# Designing a minibinder against Immunity protein 8

The target is Immunity protein 8 of a polymorphic toxin system from Pseudomonadota.

Target sequence: MKAIVKSIDTGSHVAFDKDLPEDQMCFGFWVTVQVGPDNEEGGHLYQILVCTPDWIKTKYLHAGAVWGRHMLIVSHYDCDRIKSEIARYVEGCTGKNFWELAQKVARIGAWEFEDYQG

Starting binder: MIKELVEELIKNRNLTAEERAKIRARIVELLAEDPENAIEVARVLRKYYPSAANRGRLIGYFSVLLRKYHVEPDKKISKAAYNKIISLMKEAQ

Here is the predicted structure of the unmutated complex.
């Protein structure tokens, strides 16, 4: 079973590739990635924090330490590079069933209902 | 109604990709019909996600769902309704 990227979106009302950060060398934003089997509709959603080292240092590390979970760290804003890096990882994931694939994808992105405390 | 759908989506690990998509669509429909349902969504998130960071991430998750249905030809949510839904979630969580 092979996983594919079905969409990459932000919470913005503009398309992902149209929503440029003010500083292309200093930004951090969440993208939502839909990942599913290549032979089915739908999938699970994962969130990835796309950010630059300068943003991590100056904006994100406000409490002295933060866990670096689910980050795609890039040198500068490059929408095509961000898309290709995510797709390369996701499309290299294989498994016996969709949950095995989901566990592998969860290594780079927060599965939609990760950290449930119930 | 919306409480049960959100809880099902969060808790049921046996849902197929298609079943998850149907539940997401129903949640968005209820939010579009009555933005006050956002308060119930926020309450469910607070119940199961004590971390403010996770609740903020999940508000972002719902904002993407709402935006995708805003642009779909058979599902539309006005910009005003979208903004109200997100604002209510942020205030109530």
């Amino acid at each position: 079973m092979k996983a594919i990227v079905k969409s990459i979106d932000t919470g913005s009302h503009v398309a992902f590739d149209k929503d440029l950060p003010e500083d292309q060398m200093c930004f951090g934003f969440w993208v939502t990635v839909q990942v599913g089997p290549d032979n089915e509709e739908g999938g699970h959603l994962y969130q990835i924090l796309v950010c630059t080292p300068d943003w991590i240092k100056t904006k994100y590390l406000h409490a002295g330490a933060v866990w670096g979970r689910h980050m795609l760290i890039v040198s500068h804003y490059d929408c095509d590079r961000i898309k290709s890096e995510i797709a390369r990882y996701v499309e290299g994931c294989t498994g016996k069933n969709f949950w095995e694939l989901a566990q592998k994808v969860a290594r780079i992105g927060a599965w939609e209902f990760e950290d449930y405390q119930g | 109604m919306i409480k049960e759908l959100v809880e099902e989506l969060i808790k049921n690990r046996n849902l197929t990709a298609e079943e998850r998509a149907k539940i997401r669509a129903r949640i968005v429909e209820l939010l579009a019909e009555d933005p006050e349902n956002a308060i119930e969504v926020a309450r469910v998130l607070r119940k199961y996600y004590p971390s403010a960071a996770n609740r903020g991430r999940l508000i972002g998750y719902f904002s993407v769902l709402l935006r995708k249905y805003h642009v779909e030809p058979d599902k539309k949510i006005s910009k005003a309704a979208y903004n109200k839904i997100i604002s209510l979630m942020k205030e109530a969580q």

Every structure and binding outcome here is computed, not measured.

## Helices 2 and 4 of the binder

Step 1. Would you regret ordering a binder with asparagine in place of Arg24 (helix 2) and serine in place of Arg57 (helix 4)?

Result: Probably; predicted binding gets far worse. Arg24 forms a salt bridge with the target's Glu112, while Arg57 hydrogen-bonds to target Gln47 and the backbone of Glu112 and Glu114. Shorter, neutral side chains probably cannot span these gaps, though the variant has no reliable pose to inspect. The starting binder remains the working design.

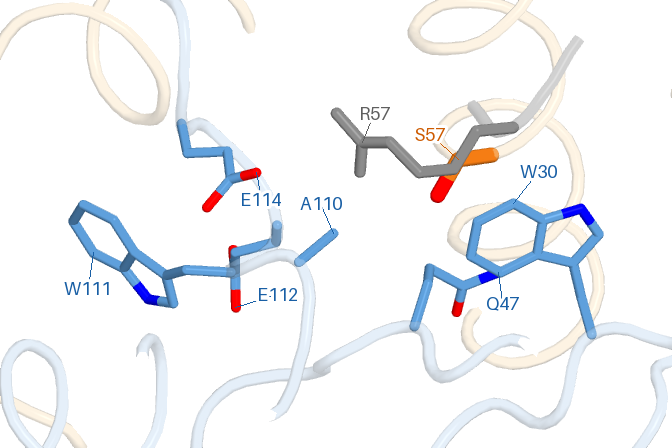
Serine (orange, new) in place of Arg57 (gray, old), with target residues including Trp30, Gln47 and Glu112 in blue. Only one of the repeated predictions is pictured each time, with dashes for its possible hydrogen bonds; the description keeps to bonds found in a majority of the models.

Step 2. Is the interaction likely to be reinforced by glutamine in place of Tyr61 and valine in place of Leu65, both in helix 4?

Result: No, it is predicted to be undermined. Tyr61 lies against the target's Leu45, Glu112 and Phe113 and hydrogen-bonds to Glu112, whereas Leu65 only grazes Leu45. Losing the tyrosine seems the likelier cause, but the variant cannot be placed with confidence. Neither substitution is kept.

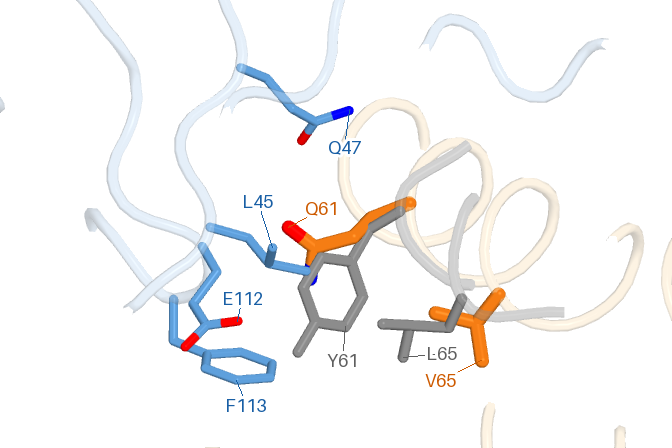
Glutamine in place of Tyr61 and valine in place of Leu65, near target Leu45, Glu112 and Phe113.

Step 3. With arginine in place of Ala25 (helix 2) and asparagine in place of Gly60 (helix 4), does the binder hold the target less well?

Result: No, it is predicted to bind far better. Gly60 scarcely reaches the target's Gln47. Asparagine adds a small amide that hydrogen-bonds to Gln47 and the Thr10 backbone and rests against Trp30, apparently filling unused space. Position 25 has no consistent target contact either way, though an indirect contribution remains possible. Both substitutions enter the working design.

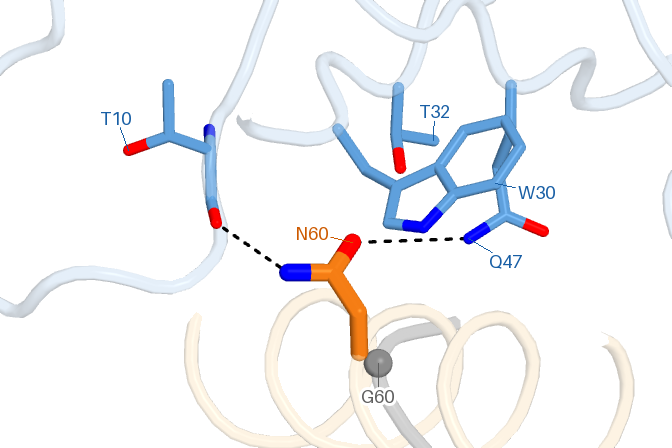
Asparagine in place of Gly60, with target Thr10, Trp30 and Gln47.

## The edges of the interface

Step 4. Does phenylalanine in place of Ala17, in helix 2, favor or disfavor binding?

Result: It favors binding in the prediction. Alanine touches only the target's Gly43, while the ring spreads across Pro37, Glu40, Gly42, Gly43, His44 and Phe98. Glycines leave the backbone exposed, which plausibly suits a flat aromatic group. The binder's Arg20 also gains a hydrogen bond to His44. Phe17 is carried forward.

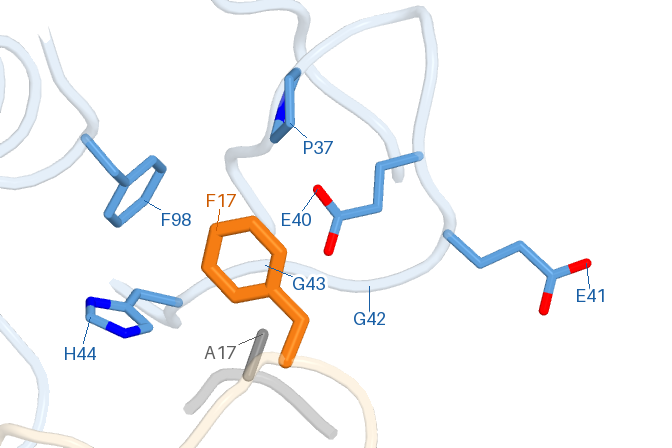
Phenylalanine in place of Ala17, with target Pro37, Gly42, Gly43, His44 and Phe98.

Step 5. True or false: would alanine in place of Ser63 (helix 4) and phenylalanine in place of Tyr82 (helix 5) cost some binding?

Result: False; the binder gains predicted binding. Each substitution removes a hydroxyl. Ala63 settles against the target's Gly11, which serine only brushes, and Phe82 trades a hydrogen bond to the Gly11 backbone for packing against Ser12 and His13. The binder's Arg67 now reaches Val14, and its Ile77 backbone hydrogen-bonds to His13. The pair seems to fit this loop more snugly, and both are kept.

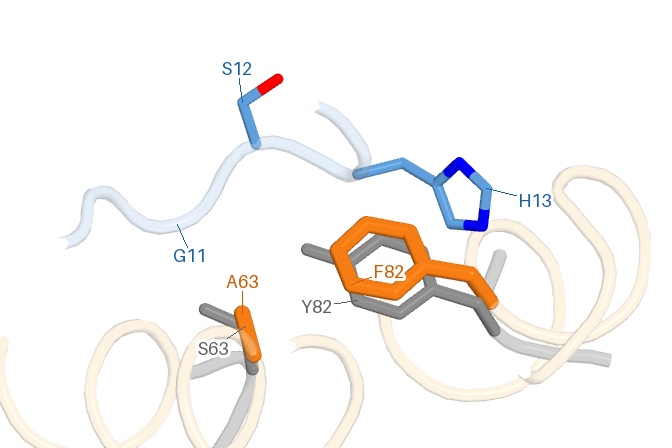
Alanine in place of Ser63 and phenylalanine in place of Tyr82, beside target Gly11, Ser12 and His13.

Step 6. Does binding go up, down or stay flat with alanine in place of Arg13 (the loop after helix 1) and lysine in place of Arg24 (helix 2)?

Result: Down, as modelled. Arg13 lies against the target's Trp99 and Trp111, but alanine hardly reaches Trp99. Lysine preserves the Glu112 salt bridge yet loses arginine's contact with Leu45 and hydrogen bond to the Gly43 backbone. The binder's Arg20 also loses its hydrogen bond to His44. Either substitution could be responsible, and both are dropped.

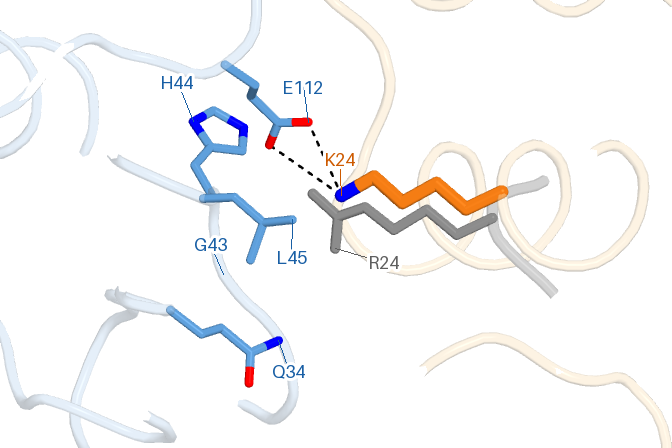
Lysine in place of Arg24, with target Gly43, Leu45 and Glu112.

## The binding face of helix 4

Step 7. Would you regret ordering glutamine in place of Tyr61 together with lysine in place of Arg67?

Result: Probably; predicted binding falls sharply. Gln61 hydrogen-bonds to the target's Gln47 and Glu112 backbone but loses Phe113. Where Arg67 rests on target His13 and Val14, lysine forms a salt bridge with Asp9 and hydrogen bonds to the backbone of Thr10, Ser12 and Val14. Extra polar contacts do not guarantee a better design, and the pair is discarded.

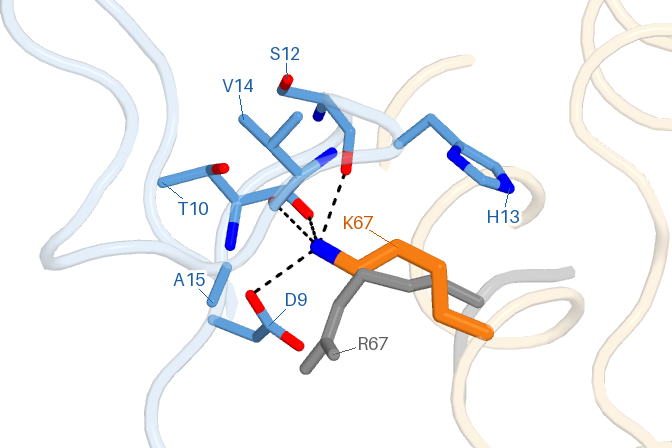
Lysine in place of Arg67, with target Asp9, Thr10, Ser12, His13 and Val14.

Step 8. Is glutamine in place of Tyr61, on its own, likely to reinforce the interaction?

Result: No, the prediction has it severely undermined. Glutamine again bonds to the target's Gln47 and Glu112 backbone and loses Phe113, suggesting that an amide cannot replace the phenol ring. The binder's Arg67, Ile77 and Phe82 also lose contacts along the target's Ser12–Val14 loop. This substitution alone could explain the previous step's outcome. Tyr61 stays.

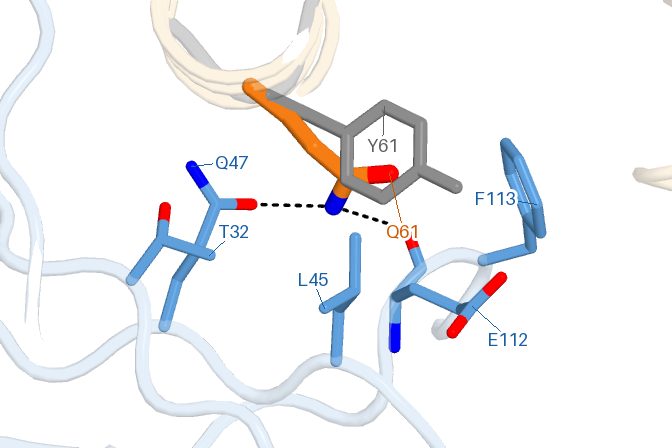
Glutamine in place of Tyr61, with target Leu45, Gln47, Glu112 and Phe113.

Step 9. With proline in place of Val64 and methionine in place of Ile77 (the loop after helix 4), does the variant bind less well than the working design?

Result: Yes, far less well, by prediction. Proline retains valine's contacts with the target's Asp9 and Thr32 but loses Thr10, and the binder's Lys68 loses its hydrogen bond to Ser7. Met77 preserves the backbone bond to target His13. Proline lacks the amide hydrogen a helix needs, so distortion is a plausible cause. Neither is adopted.

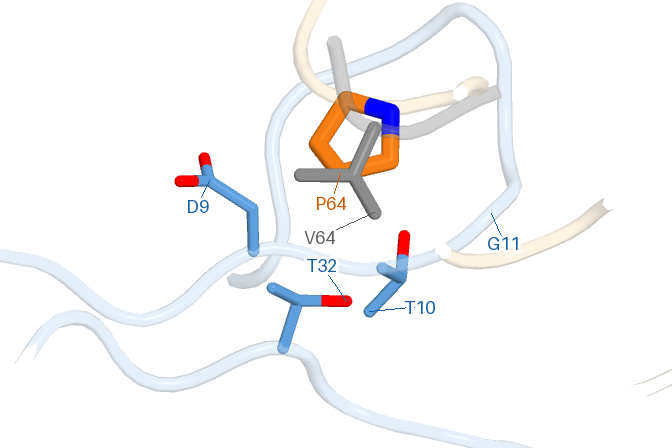
Proline in place of Val64, with target Asp9, Thr10 and Thr32.

Step 10. Does phenylalanine in place of Tyr61 favor or disfavor binding?

Result: It strongly disfavors computed binding. The ring still meets the target's Leu45, Glu112 and Phe113, but the hydrogen bond to Glu112 disappears, as does the contact between binder Phe82 and target Ser12. Alongside the glutamine result, this suggests that position 61 needs both ring and hydroxyl. Tyrosine is retained.

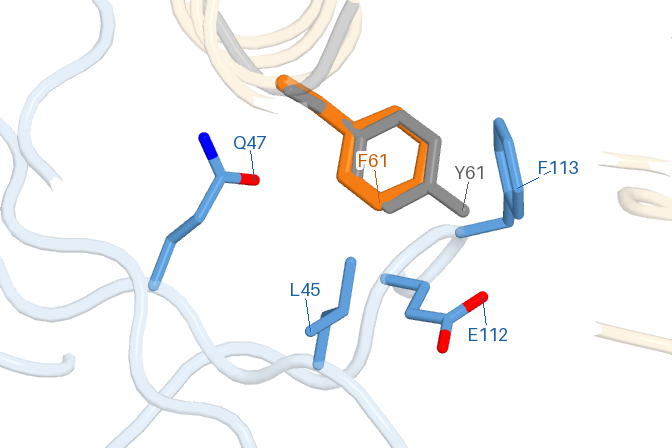
Phenylalanine in place of Tyr61, with target Leu45, Glu112 and Phe113.

Step 11. True or false: would alanine in place of Arg57 and asparagine in place of Leu65 cost some binding?

Result: True; much of the predicted binding is lost. Alanine still touches the target's Gln47 but gives up Trp30, Ala110 and the hydrogen bonds of Arg57. Asn65 loses leucine's marginal contact with Leu45. The binder also seems to shift, with Arg13 and Arg20 taking over from Leu9 and Ile10 against target Phe113. Both substitutions are set aside.

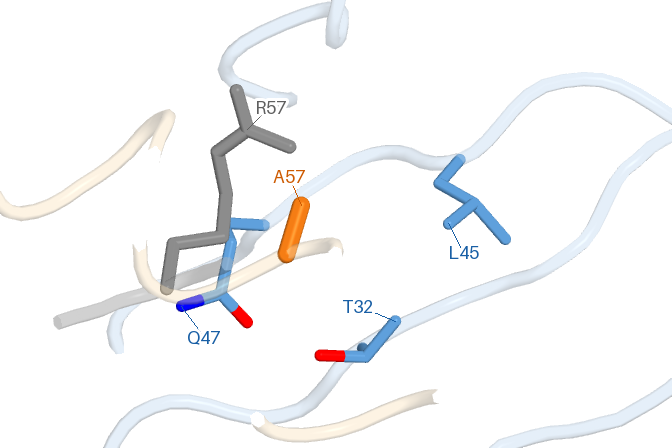
Alanine in place of Arg57, with the old binder overlaid on the new pose, near target Thr32, Leu45 and Gln47.

Step 12. Up, down or flat: what happens with leucine in place of Lys11 (helix 1) and glutamine in place of Arg57?

Result: Far down, as predicted binding goes. Leu11 touches the target's Tyr116 just as lysine does. Gln57 keeps Trp30 and the hydrogen bonds to Gln47 but misses Ala110 and the backbone of Glu112 and Glu114, and binder Asn54 lets go of Asp115. Arginine's long reach probably matters, although the substitution is not isolated here. The working design stands.

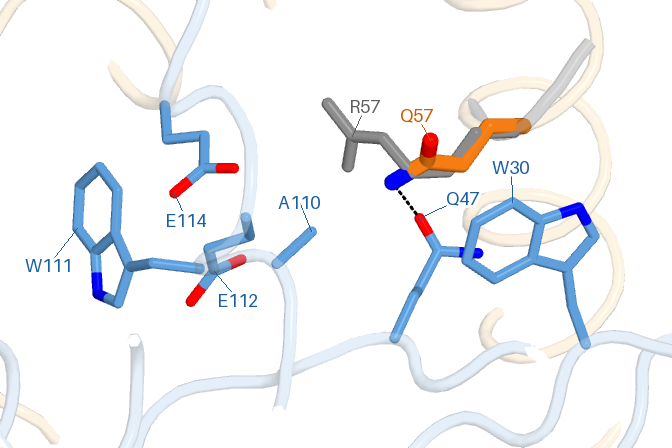
Glutamine in place of Arg57, with target Trp30, Gln47, Glu112 and Glu114.

Step 13. Would you regret ordering histidine in place of Arg57 with serine in place of Tyr61?

Result: Probably; binding is predicted to be far weaker. No trustworthy pose emerges. The original side chains sit a helical turn apart and both hydrogen-bond to the target's Glu112, so shortening them together plausibly removes a central anchor. Neither substitution goes forward.

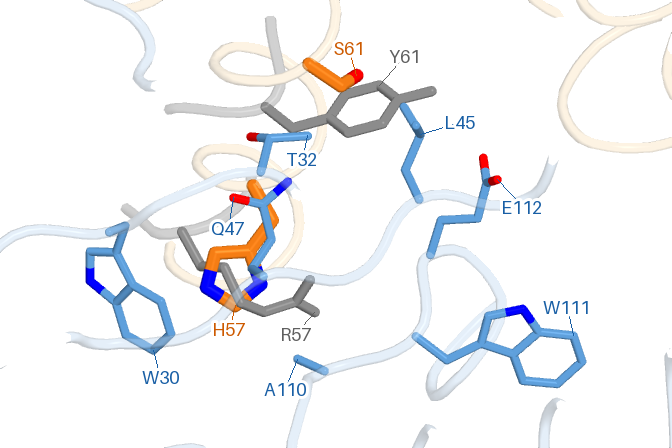
Histidine in place of Arg57 and serine in place of Tyr61, near target Trp30, Gln47 and Glu112.

## The target's loops and Trp30

Step 14. Are alanine in place of Phe17 (helix 2) and histidine in place of Asn60 (helix 4) likely to reinforce the interaction?

Result: No, it is expected to be greatly undermined. Of the patch under Phe17, alanine touches only the target's Gly42 and Phe98. Histidine rests on Trp30, which is also Asn60's only steady contact in the working design. The binder's Ala63, Arg67 and Ile77 lose loop contacts too. Removing the ring probably contributes, given step 4. Both are rejected.

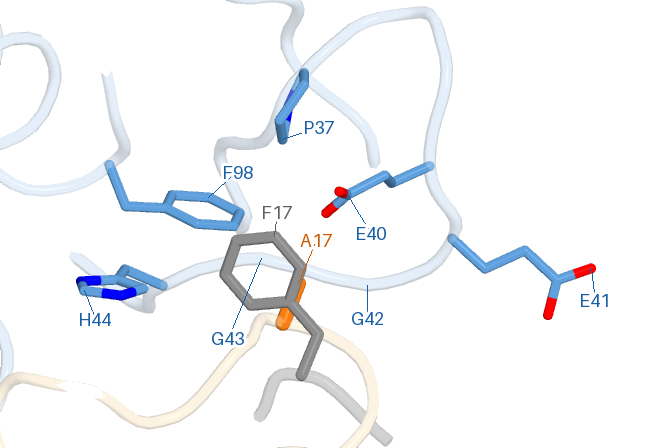
Alanine in place of Phe17, with target Pro37, Gly42, His44 and Phe98.

Step 15. With histidine in place of Asn60 and asparagine in place of Phe82 (helix 5), does the variant bind less well?

Result: Yes, less well in the model. His60 keeps the contact with the target's Trp30, but Asn82 loses the ring's hold on Ser12 and His13. Binder Ala63 also loses Gly11, as in the previous step, hinting that the bulkier histidine disturbs its neighborhood. The effects cannot be separated, and neither substitution is kept.

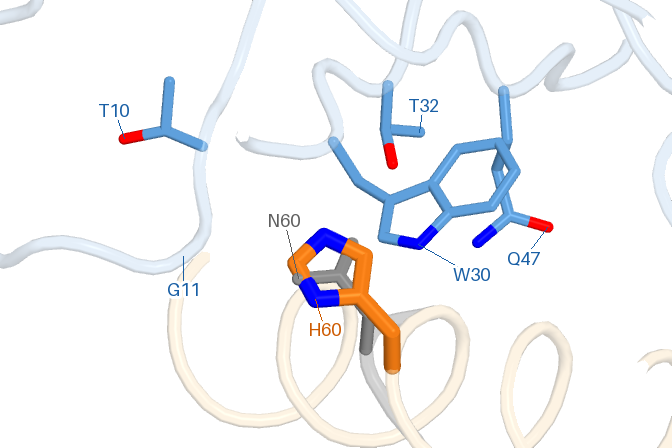
Histidine in place of Asn60, with target Thr10, Gly11, Trp30 and Gln47.

Step 16. Does leucine in place of Tyr49, in the loop after helix 3, favor or disfavor binding?

Result: It heavily disfavors predicted binding. Leucine still meets the target's Phe113, Asp115 and Tyr116 but cannot make tyrosine's hydrogen bond to the Phe113 backbone. Binder Pro50 loses Gln117, and Arg57 exchanges its bond to the Glu114 backbone for a salt bridge with Asp115. Tyrosine seems to hold this segment in position, and it stays.

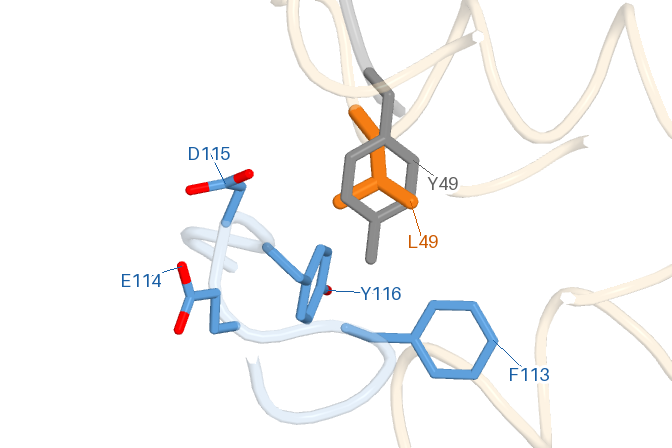
Leucine in place of Tyr49, with target Phe113, Asp115 and Tyr116.

Step 17. True or false: would glutamate in place of Arg24 (helix 2) and asparagine in place of Tyr48 (helix 3) cost some binding?

Result: True, and the predicted loss is large. The variant has no dependable pose. Glutamate would probably repel the target's Glu112, Arg24's salt-bridge partner, while asparagine removes the ring that lies against target Tyr116. Both are left behind.

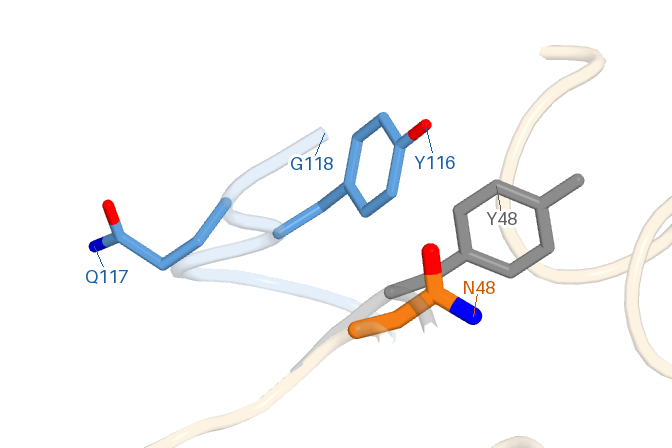
Asparagine in place of Tyr48, with target Tyr116, Gln117 and Gly118.

Step 18. Up, down or flat: how do glycine in place of Asn60 and glutamine in place of Tyr61, both in helix 4, affect binding?

Result: Steeply down, according to the prediction. The binding arrangement is too uncertain to read. Glycine removes the side chain that meets the target's Trp30, and glutamine is already costly alone, probably through losing the phenol that spans Glu112 and Phe113. The working design is unchanged.

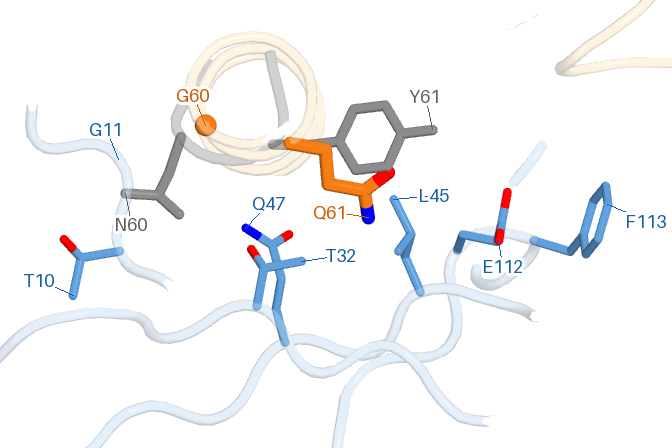
Glycine in place of Asn60 and glutamine in place of Tyr61, near target Thr10, Gln47, Glu112 and Phe113.

## What this target wants from a binder

The best design comes from step 5 and carries Phe17, Arg25, Asn60, Ala63 and Phe82. It is predicted to bind far better than the start, with a confidently modelled interface.

Final binder: MIKELVEELIKNRNLTFEERAKIRRRIVELLAEDPENAIEVARVLRKYYPSAANRGRLINYFAVLLRKYHVEPDKKISKAAFNKIISLMKEAQ

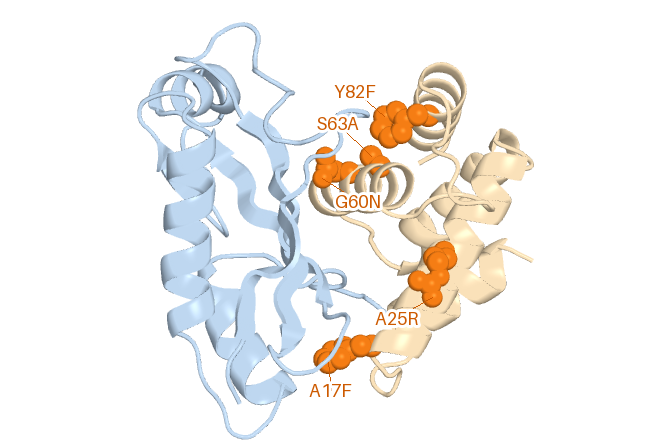
The final complex, with the target pale blue, the binder pale orange and side chains that differ from the start as orange spheres.

The predictions favor a binder anchored on the target's Glu112–Tyr116 segment. The clearest evidence is for tyrosines at binder positions 49 and 61, each combining packing with a hydrogen bond, and phenylalanine at 17, covering the target's Gly42–His44 loop and Phe98.

Paired substitutions give less direct support for arginine at binder position 24, facing Glu112, and at 57, linking Gln47 to the Glu112 and Glu114 backbone. They also favor a compact asparagine at 60 beside Trp30, and nonpolar alanine at 63 and phenylalanine at 82 against the target's Gly11–His13 loop.

The predictions argue against shortening those arginines, placing negative charge opposite Glu112, putting proline within helix 4, or giving up either tyrosine's ring or hydroxyl, even when the replacement offers new hydrogen bonds.